Edits to a nanobody against a DUF4145 domain protein

What is the target? It is a DUF4145 domain-containing protein from the bacterium Arsenophonus apicola, and the sequence shown may be only one domain of it.

Target sequence: MTLPTEDMPEDVKVNYLEAASIYKKSPRGAAVLLRLALQKLCKHLGGDGDNINDDLKKLADKDILSKTLVKVADTIRITGNNAIHPGIIDDRDVDDIAIKLFDFLNIIVRQAITEPKEIKSLYDSK

The binder is a nanobody, a single antibody domain that reaches its target mainly through three loops, CDR1, CDR2 and CDR3.

Starting binder sequence: QVQLVESGGGLVQVGGSLRLSCVVSGSTFEPSIVGWYRQAPGKRREMVADILTESFIKYAGSVKGRFTISRDNAKKTSYLQMNNVKPEDTGVYYCRLERRGSYWGQGTQVTVSS

Folding the sequences together gives this model.
């Protein structure tokens, strides 16, 4: 399981850490916290804000995120409404979704924050 | 306020073992990342190991398979078990607590001798 990257914004990280701490006992609870963390991360990056999928598309249109990451978010969207739908998420599906959300958050931070900082550092060094 | 106290440092022969401890006081210990970092003279402080839970652990590549990080939440303590130590493991070892910011201990010296 992946730890949060150093560049993760503090309010995103708080939700990430809480999700990780409860993950084994409540994978559904962890997934909810990770979706909240993702919403906060999108807003931090300049999302307009009411819909994660719309925010990810907007960030990709601005070349902040890759289009490939928007496609990955489809998996998150498919399971993101299971708390509302009459169907019940299989425990295996919830674990898999939570694992992917932990990784997805770190990939977004790396692509949108860490990599631009690294590129700027190379540019500034000469 | 928040205090981190490292112990267990000292002189150890190449190939030997040493166990470092870090006791945290003055803060809620969970949820948090507790880690071990090290700094050799003239070098930047580098991550050695981080732990959030038994399922969320990361090691620097140079220590993977030789060092083991653990935590005892009841004692607010983290441990770094250092096995098969090498000369490049020499340095000051610092405990880090990451919970609404970062907190550092004063460090404990580890010296690996041949």
């Amino acid at each position: 399981m992946t730890l949060p990257t150093e560049d993760m914004p503090e309010d995103v990280k708080v939700n990430y850490l809480e999700a990780a701490s409860i993950y084994k006992k409540s994978p559904r609870g962890a997934a909810v916290l990770l979706r909240l963390a993702l919403q906060k991360l999108c807003k931090h990056l300049g999302g307009d804000g009411d819909n994660i999928n719309d925010d990810l598309k907007k960030l990709a249109d601005k070349d902040i995120l890759s289009k490939t990451l928007v496609k990955v978010a489809d998996t998150i969207r498919i399971t993101g409404n299971n708390a509302i739908h009459p169907g019940i998420i299989d425990d295996r599906d919830v674990d898999d979704i939570a694992i992917k959300l932990f990784d997805f958050l770190n990939i977004i931070v790396r692509q949108a924050i860490t990599e631009p900082k690294e590129i700027k550092s190379l540019y500034d060094s000469k | 306020q928040v205090q981190l106290v490292e112990s267990g440092g000292g002189l150890v022969q190449v190939g030997g073992s040493l166990r470092l401890s870090c006791v945290v006081s003055g803060s809620t210990f969970e949820p948090s990342i507790v880690g071990w970092y090290r700094q050799a003279p003239g070098k930047r402080r580098e991550m050695v190991a981080d732990i959030l839970t038994e399922s969320f652990i990361k090691y620097a590549g140079s220590v993977k398979g030789r060092f083991t990080i653990s935590r005892d939440n009841a004692k607010k303590t983290s441990y770094l078990q250092m096995n098969n130590v090498k000369p490049e493991d020499t340095g000051v070892y610092y405990c880090r607590l990451e919970r609404r910011g970062s907190y550092w201990g004063q460090g404990t010296q580890v010296t690996v001798s041949s």

Numbering simply runs along each chain, not by an antibody scheme. All structures and binding outcomes here are computed, not measured, and whether any design really binds is unknown.

What does the site offer? Its loop residues are Met1, Thr2, Leu3, Pro4 and Glu6. Its helical residues include Glu10, Lys13, Val14, Leu17, Glu18, Ala20, Tyr23, Lys24 and Phe102. Greasy patches thus lie beside both acids and bases. In the starting model, binder Pro31, Ile33, Leu52 and Phe56 cover greasy surface, while binder Arg96 and Glu98 pair with target Glu6 and Lys13.

Each candidate below edits the parent, the best design so far.

1. Can CDR1 take a larger greasy residue while CDR2 gives up a charge? The edits are Pro31 to Leu and Lys58 to Ala. Pro31 rests against target Leu17; Lys58 only grazes target Leu3. Result: the candidate is predicted to bind far worse, and the parent stays. The model no longer settles on a binding pose, so there are no new contacts to read, and the two edits can't be separated.

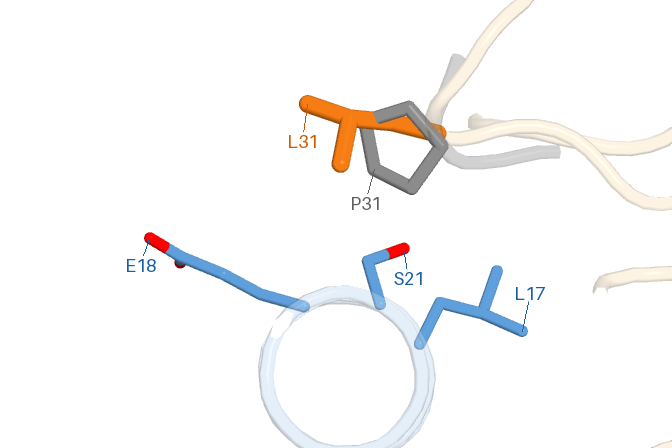
Pro31 to Leu, old side chain gray and new one orange, near target Leu17, Glu18 and Ser21 in blue. Only one of the repeated predictions is pictured each time, with dashes for its possible hydrogen bonds; the discussion ignores those that don't recur across predictions.

2. What might an acid do in CDR2? The edit is Ser55 to Asp. Ser55 bonds backbone to backbone with target Met1. Result: the candidate comes out ahead in the prediction and becomes the parent. The backbone bond remains, and Asp55 adds a salt bridge with target Lys24. That new pairing of opposite charges is the likely reason.

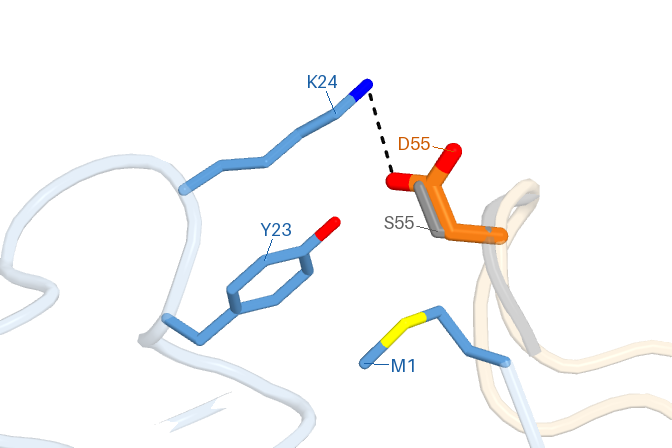
Ser55 to Asp, with target Met1, Tyr23 and Lys24.

3. Is the charge at 55 essential, or could a greasy residue serve? The edits are Asp55 to Leu and, in CDR3, Arg99 to Tyr. Asp55 holds target Met1 and Lys24; Arg99 has no steady contact. Result: predicted binding is about unchanged, and the parent stays. Leu55 keeps the Met1 bond and swaps the salt bridge for contact with target Tyr23, while Tyr99 lightly meets Glu10, Val14 and Leu17. Greasy contact may offset the lost charge pair.

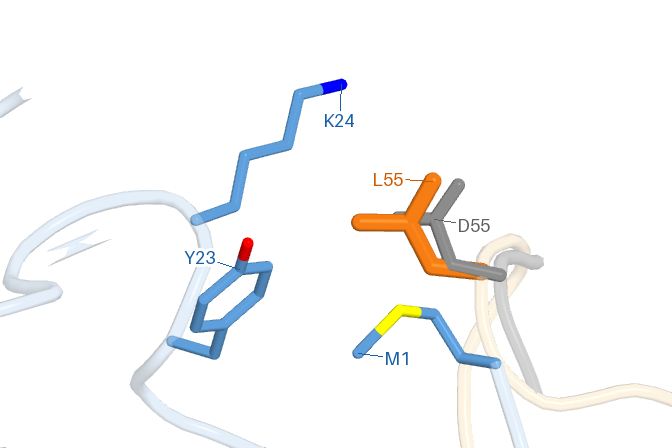
Asp55 to Leu, with target Met1, Tyr23 and Lys24.

4. Target Glu18 is acidic, so would a base nearby help? The edits are Pro31 to Arg and Thr53 to Ser. Pro31 lies against target Leu17 and Glu18; Thr53 lightly meets Ala20 and Ser21. Result: the candidate underperforms in silico by a wide margin, and the parent stays. No dependable pose emerges. Arginine may suit the greasy contact with Leu17 poorly, but the paired edit leaves this open.

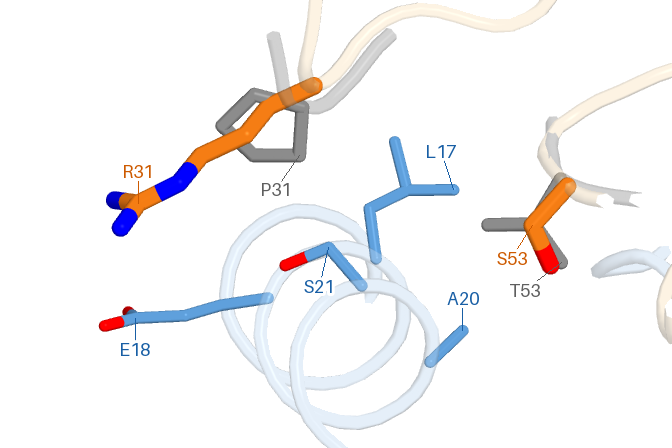
Pro31 to Arg and Thr53 to Ser, with target Leu17, Glu18, Ala20 and Ser21.

5. Can a bulky aromatic fit in CDR2, and can one base replace another in CDR3? The edits are Thr53 to Trp and Arg96 to Lys. Thr53 makes slight contact with target Ala20 and Ser21; Arg96 forms a salt bridge with target Glu6. Result: a large predicted loss, so the parent stays. The modelled pose is unreliable. Tryptophan's bulk may be too much beside small residues, though the change at 96 could also be responsible.

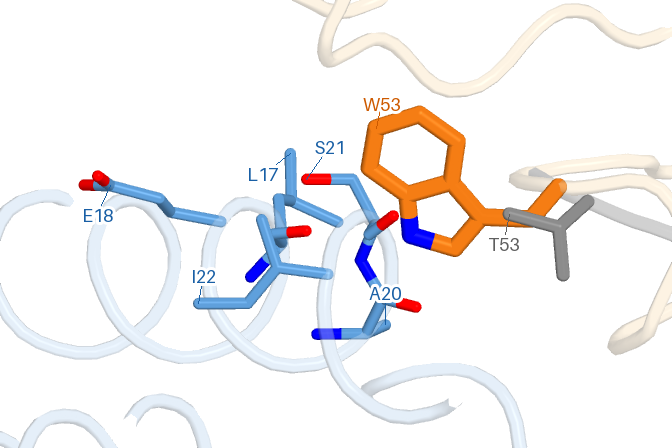
Thr53 to Trp, laid onto the earlier pose, with target Leu17, Glu18, Ala20, Ser21 and Ile22.

6. What if an aromatic side chain appears at one CDR2 position and disappears from another? The edits are Asp50 to Phe and Phe56 to Ser. Asp50 just reaches target Leu3; Phe56 covers Met1, Thr2, Ala20, Tyr23 and Phe102. Result: the candidate falls far behind in the prediction, and the parent is kept. The model gives no trustworthy pose. Small, polar serine cannot replace phenylalanine's broad greasy surface, a plausible but unisolated cause.

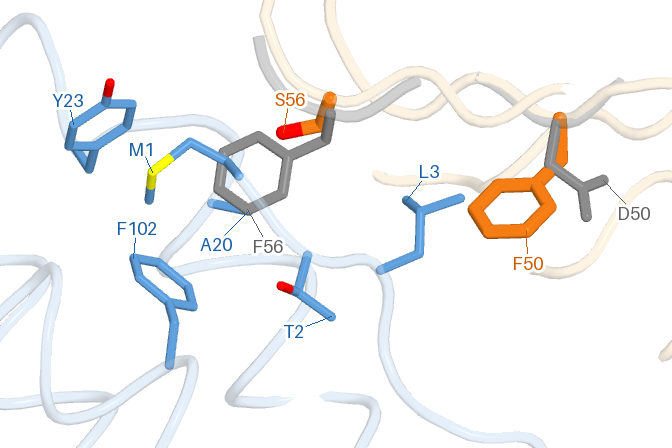
Asp50 to Phe and Phe56 to Ser, laid onto the earlier pose, with target Met1, Thr2, Leu3, Ala20, Tyr23 and Phe102.

7. How much change will CDR1 tolerate? The edits are Ser32 to Lys and Ile33 to Met. Ser32 brushes target Leu17; Ile33 sits against Leu3, Pro4 and Leu17. Result: the candidate is predicted to bind much worse, and the parent stays. The pose shifts. Met33 loses Pro4, Lys32 finds no steady partner, and Pro31 leaves Leu17 and Glu18. New salt bridges from binder Arg44 and Arg45 to target Glu118 and Glu6 apparently don't make up for lost greasy contact.

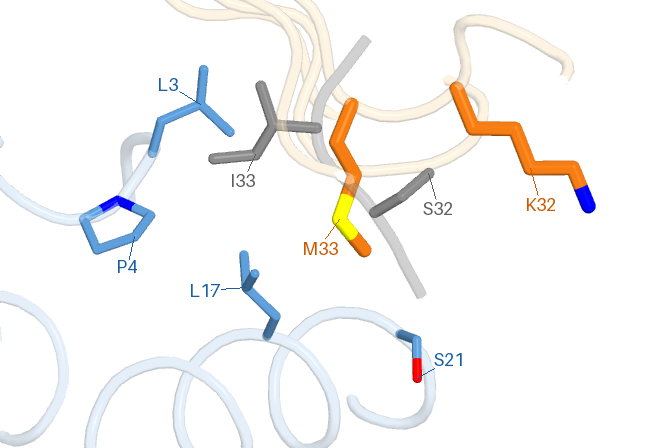
Ser32 to Lys and Ile33 to Met, with target Leu3, Pro4, Leu17 and Ser21.

8. Does an acid do any better at 32, with a shorter residue in CDR3? The edits are Ser32 to Asp and Arg100 to Ser. Ser32 lightly meets target Leu17; Arg100 bonds through its backbone to Glu10 and lies against Val14. Result: predicted binding is greatly reduced, and the parent stays. No firm pose is found. A charge facing greasy Leu17 may be unwelcome, but losing Arg100 is an equally open explanation.

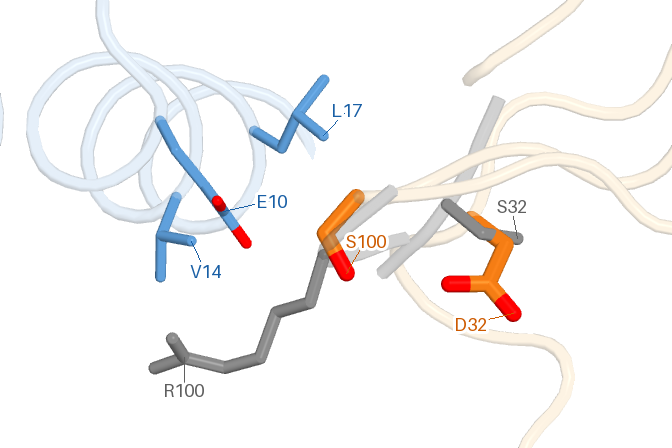
Ser32 to Asp and Arg100 to Ser, with target Glu10, Val14 and Leu17.

9. Glu98 has a friend and a foe: is it worth keeping? The edit is Glu98 to Ser. Glu98 forms a salt bridge with target Lys13 but sits near the like charge of Glu6. Result: predicted binding is about the same, and the parent stays. Ser98 hydrogen-bonds to Lys13, while Arg100 loses its backbone bond to Glu10. Relief from the repulsion may balance the lost salt bridge.

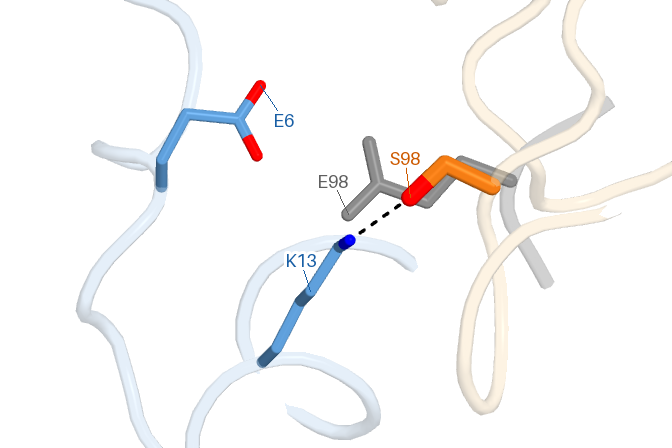
Glu98 to Ser, with target Glu6 and Lys13.

10. What if two edits already seen are joined? They are Asp55 to Leu and Glu98 to Ser. Asp55 holds target Met1 and Lys24; Glu98 pairs with Lys13 near Glu6. Result: the candidate outperforms the parent in silico and replaces it. Leu55 keeps Met1 and gains Tyr23; Ser98 bonds to Lys13. The pair may combine greasy contact with less repulsion, but neither edit can claim the gain alone.

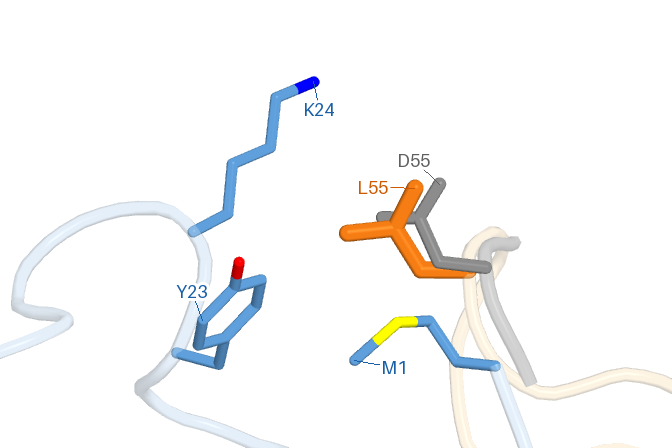
Asp55 to Leu, with target Met1, Tyr23 and Lys24.

11. Does the smallest residue in CDR3 need to stay? The edit is Gly101 to Ala. Gly101 makes a backbone hydrogen bond to target Glu10. Result: no real change in predicted binding, so the parent stays. Ala101 has no steady contact, which suggests that this bond adds little.

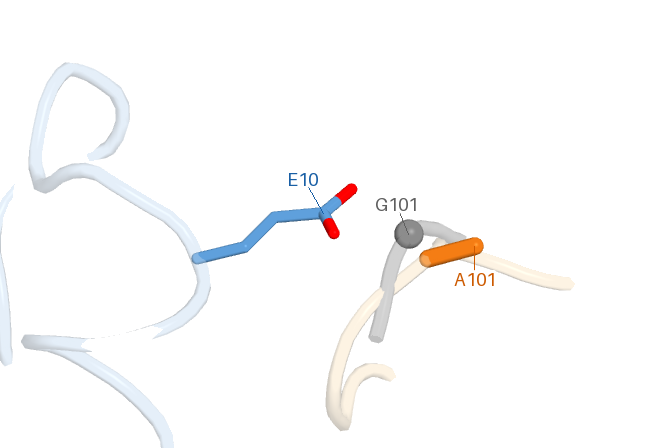
Gly101 to Ala, with target Glu10.

12. Can CDR3 give up positive charge? The edits are Arg96 to Val and Arg99 to Asp. Arg96 pairs with target Glu6; Arg99 skims Lys13, Val14 and Leu17. Result: a large predicted loss, and the parent stays. The pose is no longer dependable. Valine cannot form the salt bridge with Glu6, a likely contributor, though Asp99 may also matter.

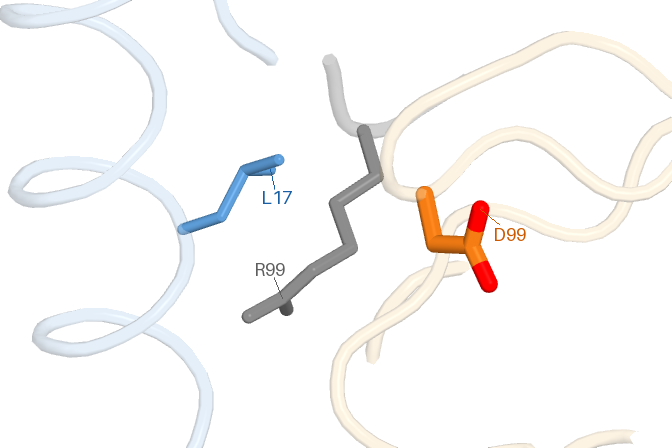
Arg99 to Asp, with target Leu17.

13. What does Arg96 do on its own? The edit is Arg96 to Phe, which removes the partner of target Glu6. Result: the candidate comes out far behind in the prediction, and the parent stays. Phe96 makes no steady contact; Phe56 gains target Leu3 as Asp50 loses it. With no other edit present, the missing charge pair is the likely reason.

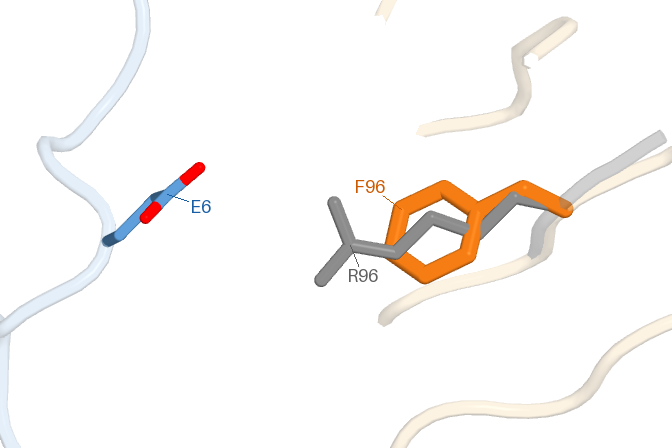
Arg96 to Phe, with target Glu6.

14. Can a subtle change of shape matter? The edits are Leu52 to Ile and Gly101 to Thr. Leu52 sits against target Leu3, Leu17 and Ala20; Gly101 bonds through its backbone to Glu10. Result: the candidate is predicted to bind better and becomes the parent. Ile52 keeps all three contacts, Thr101 only grazes Glu10, and Phe56 trades Thr2 for Tyr23. These contacts don't clearly explain the gain, nor say which edit brings it.

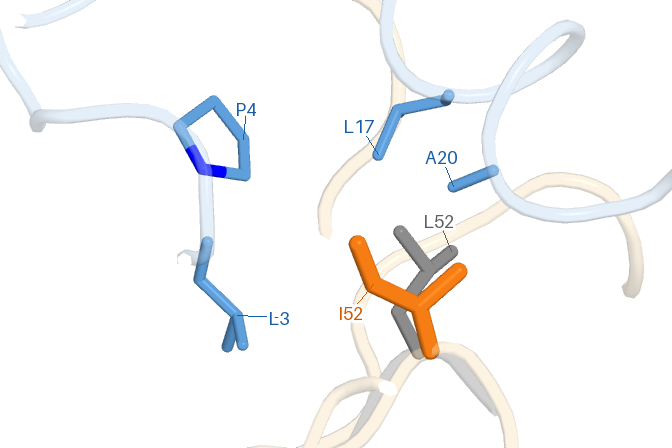
Leu52 to Ile, with target Leu3, Pro4, Leu17 and Ala20.

15. If aromatics suit this site, would larger ones suit it better? The edits are Phe56 to Trp and Arg99 to Trp. Phe56 covers target Met1, Ala20, Tyr23 and Phe102; Arg99 makes a backbone bond to Lys13. Result: predicted binding drops sharply, and the parent stays. Yet Trp56 keeps its contacts and bonds to the backbone of Thr2, while Trp99 adds Val14. Only Leu55's touch on Lys24 goes, so the contacts don't account for the loss.

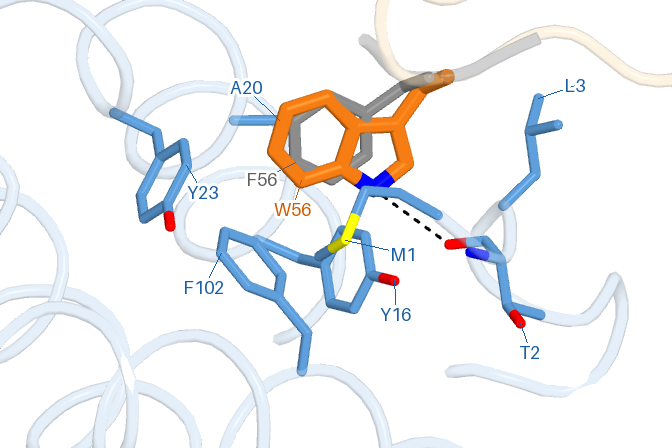
Phe56 to Trp, with target Met1, Thr2, Leu3, Tyr16, Ala20, Tyr23 and Phe102.

16. Must position 52 be greasy? The edit is Ile52 to Asn. Ile52 rests on target Leu3, Leu17 and Ala20. Result: the candidate is predicted to bind far worse, and the parent stays. The model loses its firm pose. A polar amide is probably a poor match for these greasy neighbors.

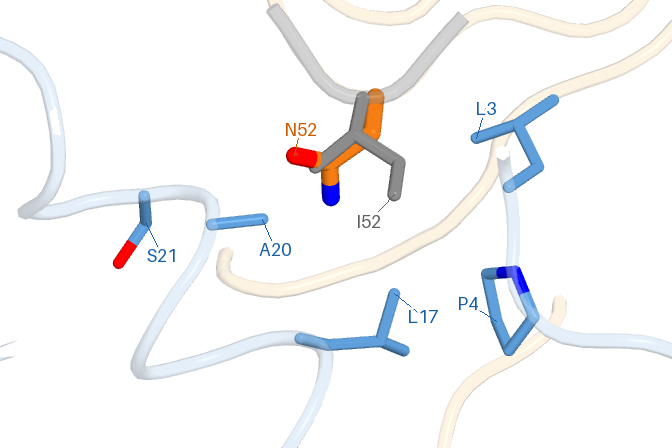
Ile52 to Asn, with target Leu3, Pro4, Leu17, Ala20 and Ser21.

17. What if CDR3 loses a base and gains an acid? The edits are Arg96 to Ala and Ser98 to Asp. Arg96 pairs with target Glu6, close to the like charge of Lys13; Ser98 hydrogen-bonds to Lys13. Result: a large predicted loss, so the parent stays. The pose moves, neither new residue holds a steady contact, and Arg100 leaves Glu10 and Val14. The lost Glu6 pairing probably contributes, but Asp98 is not ruled out.

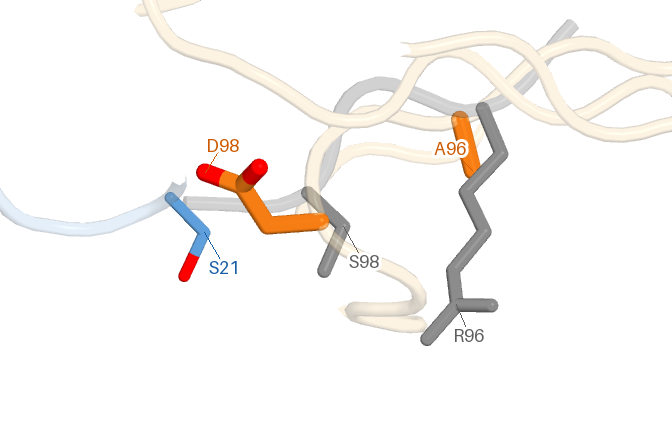
Arg96 to Ala and Ser98 to Asp, the old binder laid onto the new pose, with target Ser21.

18. Will position 32 accept a neutral polar residue? The edits are Ser32 to Asn and Thr101 to Lys. Ser32 grazes target Leu17; Thr101 grazes Glu10. Result: predicted binding is essentially unchanged, and the parent stays. Asn32 keeps the light touch, and Lys101 has no steady contact. Neither position seems to carry much of the interface.

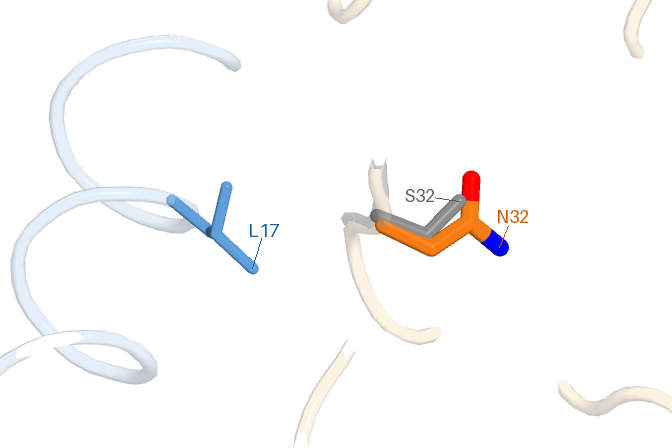
Ser32 to Asn, with target Leu17.

The best design overall is therefore the parent set in trial 14. It carries Ser55 to Leu, Glu98 to Ser, Leu52 to Ile and Gly101 to Thr, and is predicted to bind far better than the start.

Final binder sequence: QVQLVESGGGLVQVGGSLRLSCVVSGSTFEPSIVGWYRQAPGKRREMVADIITELFIKYAGSVKGRFTISRDNAKKTSYLQMNNVKPEDTGVYYCRLSRRTSYWGQGTQVTVSS

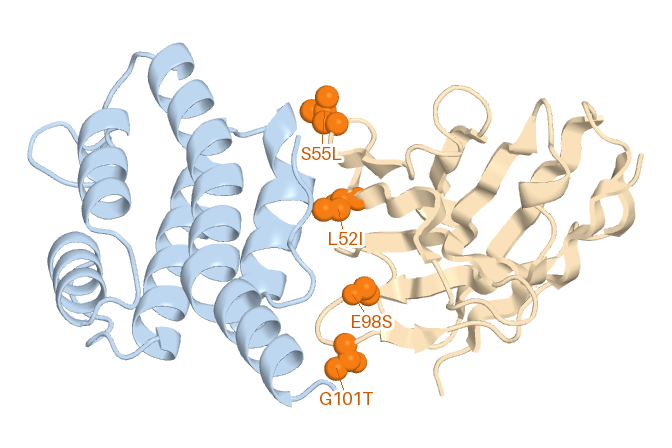
The whole final complex, target pale blue and binder pale orange, with side chains that differ from the start as orange spheres.

What, then, does this target want from a binder? The predictions favor a greasy CDR2 surface: a branched aliphatic residue at 52, against target Leu3, Leu17 and Ala20, and phenylalanine at 56, among Met1, Ala20, Tyr23 and Phe102. Asparagine at 52 fails by itself; serine and tryptophan at 56 fail only alongside other edits. Position 55 accepts an acid facing Lys24 or leucine against Tyr23, with leucine ahead when serine is at 98.

In CDR3, the predictions favor arginine at 96, paired with Glu6. Phenylalanine there fails alone, and lysine, valine and alanine fail in company. A small polar residue at 98 can reach Lys13, while 101 tolerates several residues. In CDR1, keeping Pro31 and Ile33 against the greasy surface looks prudent, with a neutral residue at 32, though every failure there came from paired edits. Above all, avoid putting polar groups against the greasy patch or leaving Glu6 without its positive partner.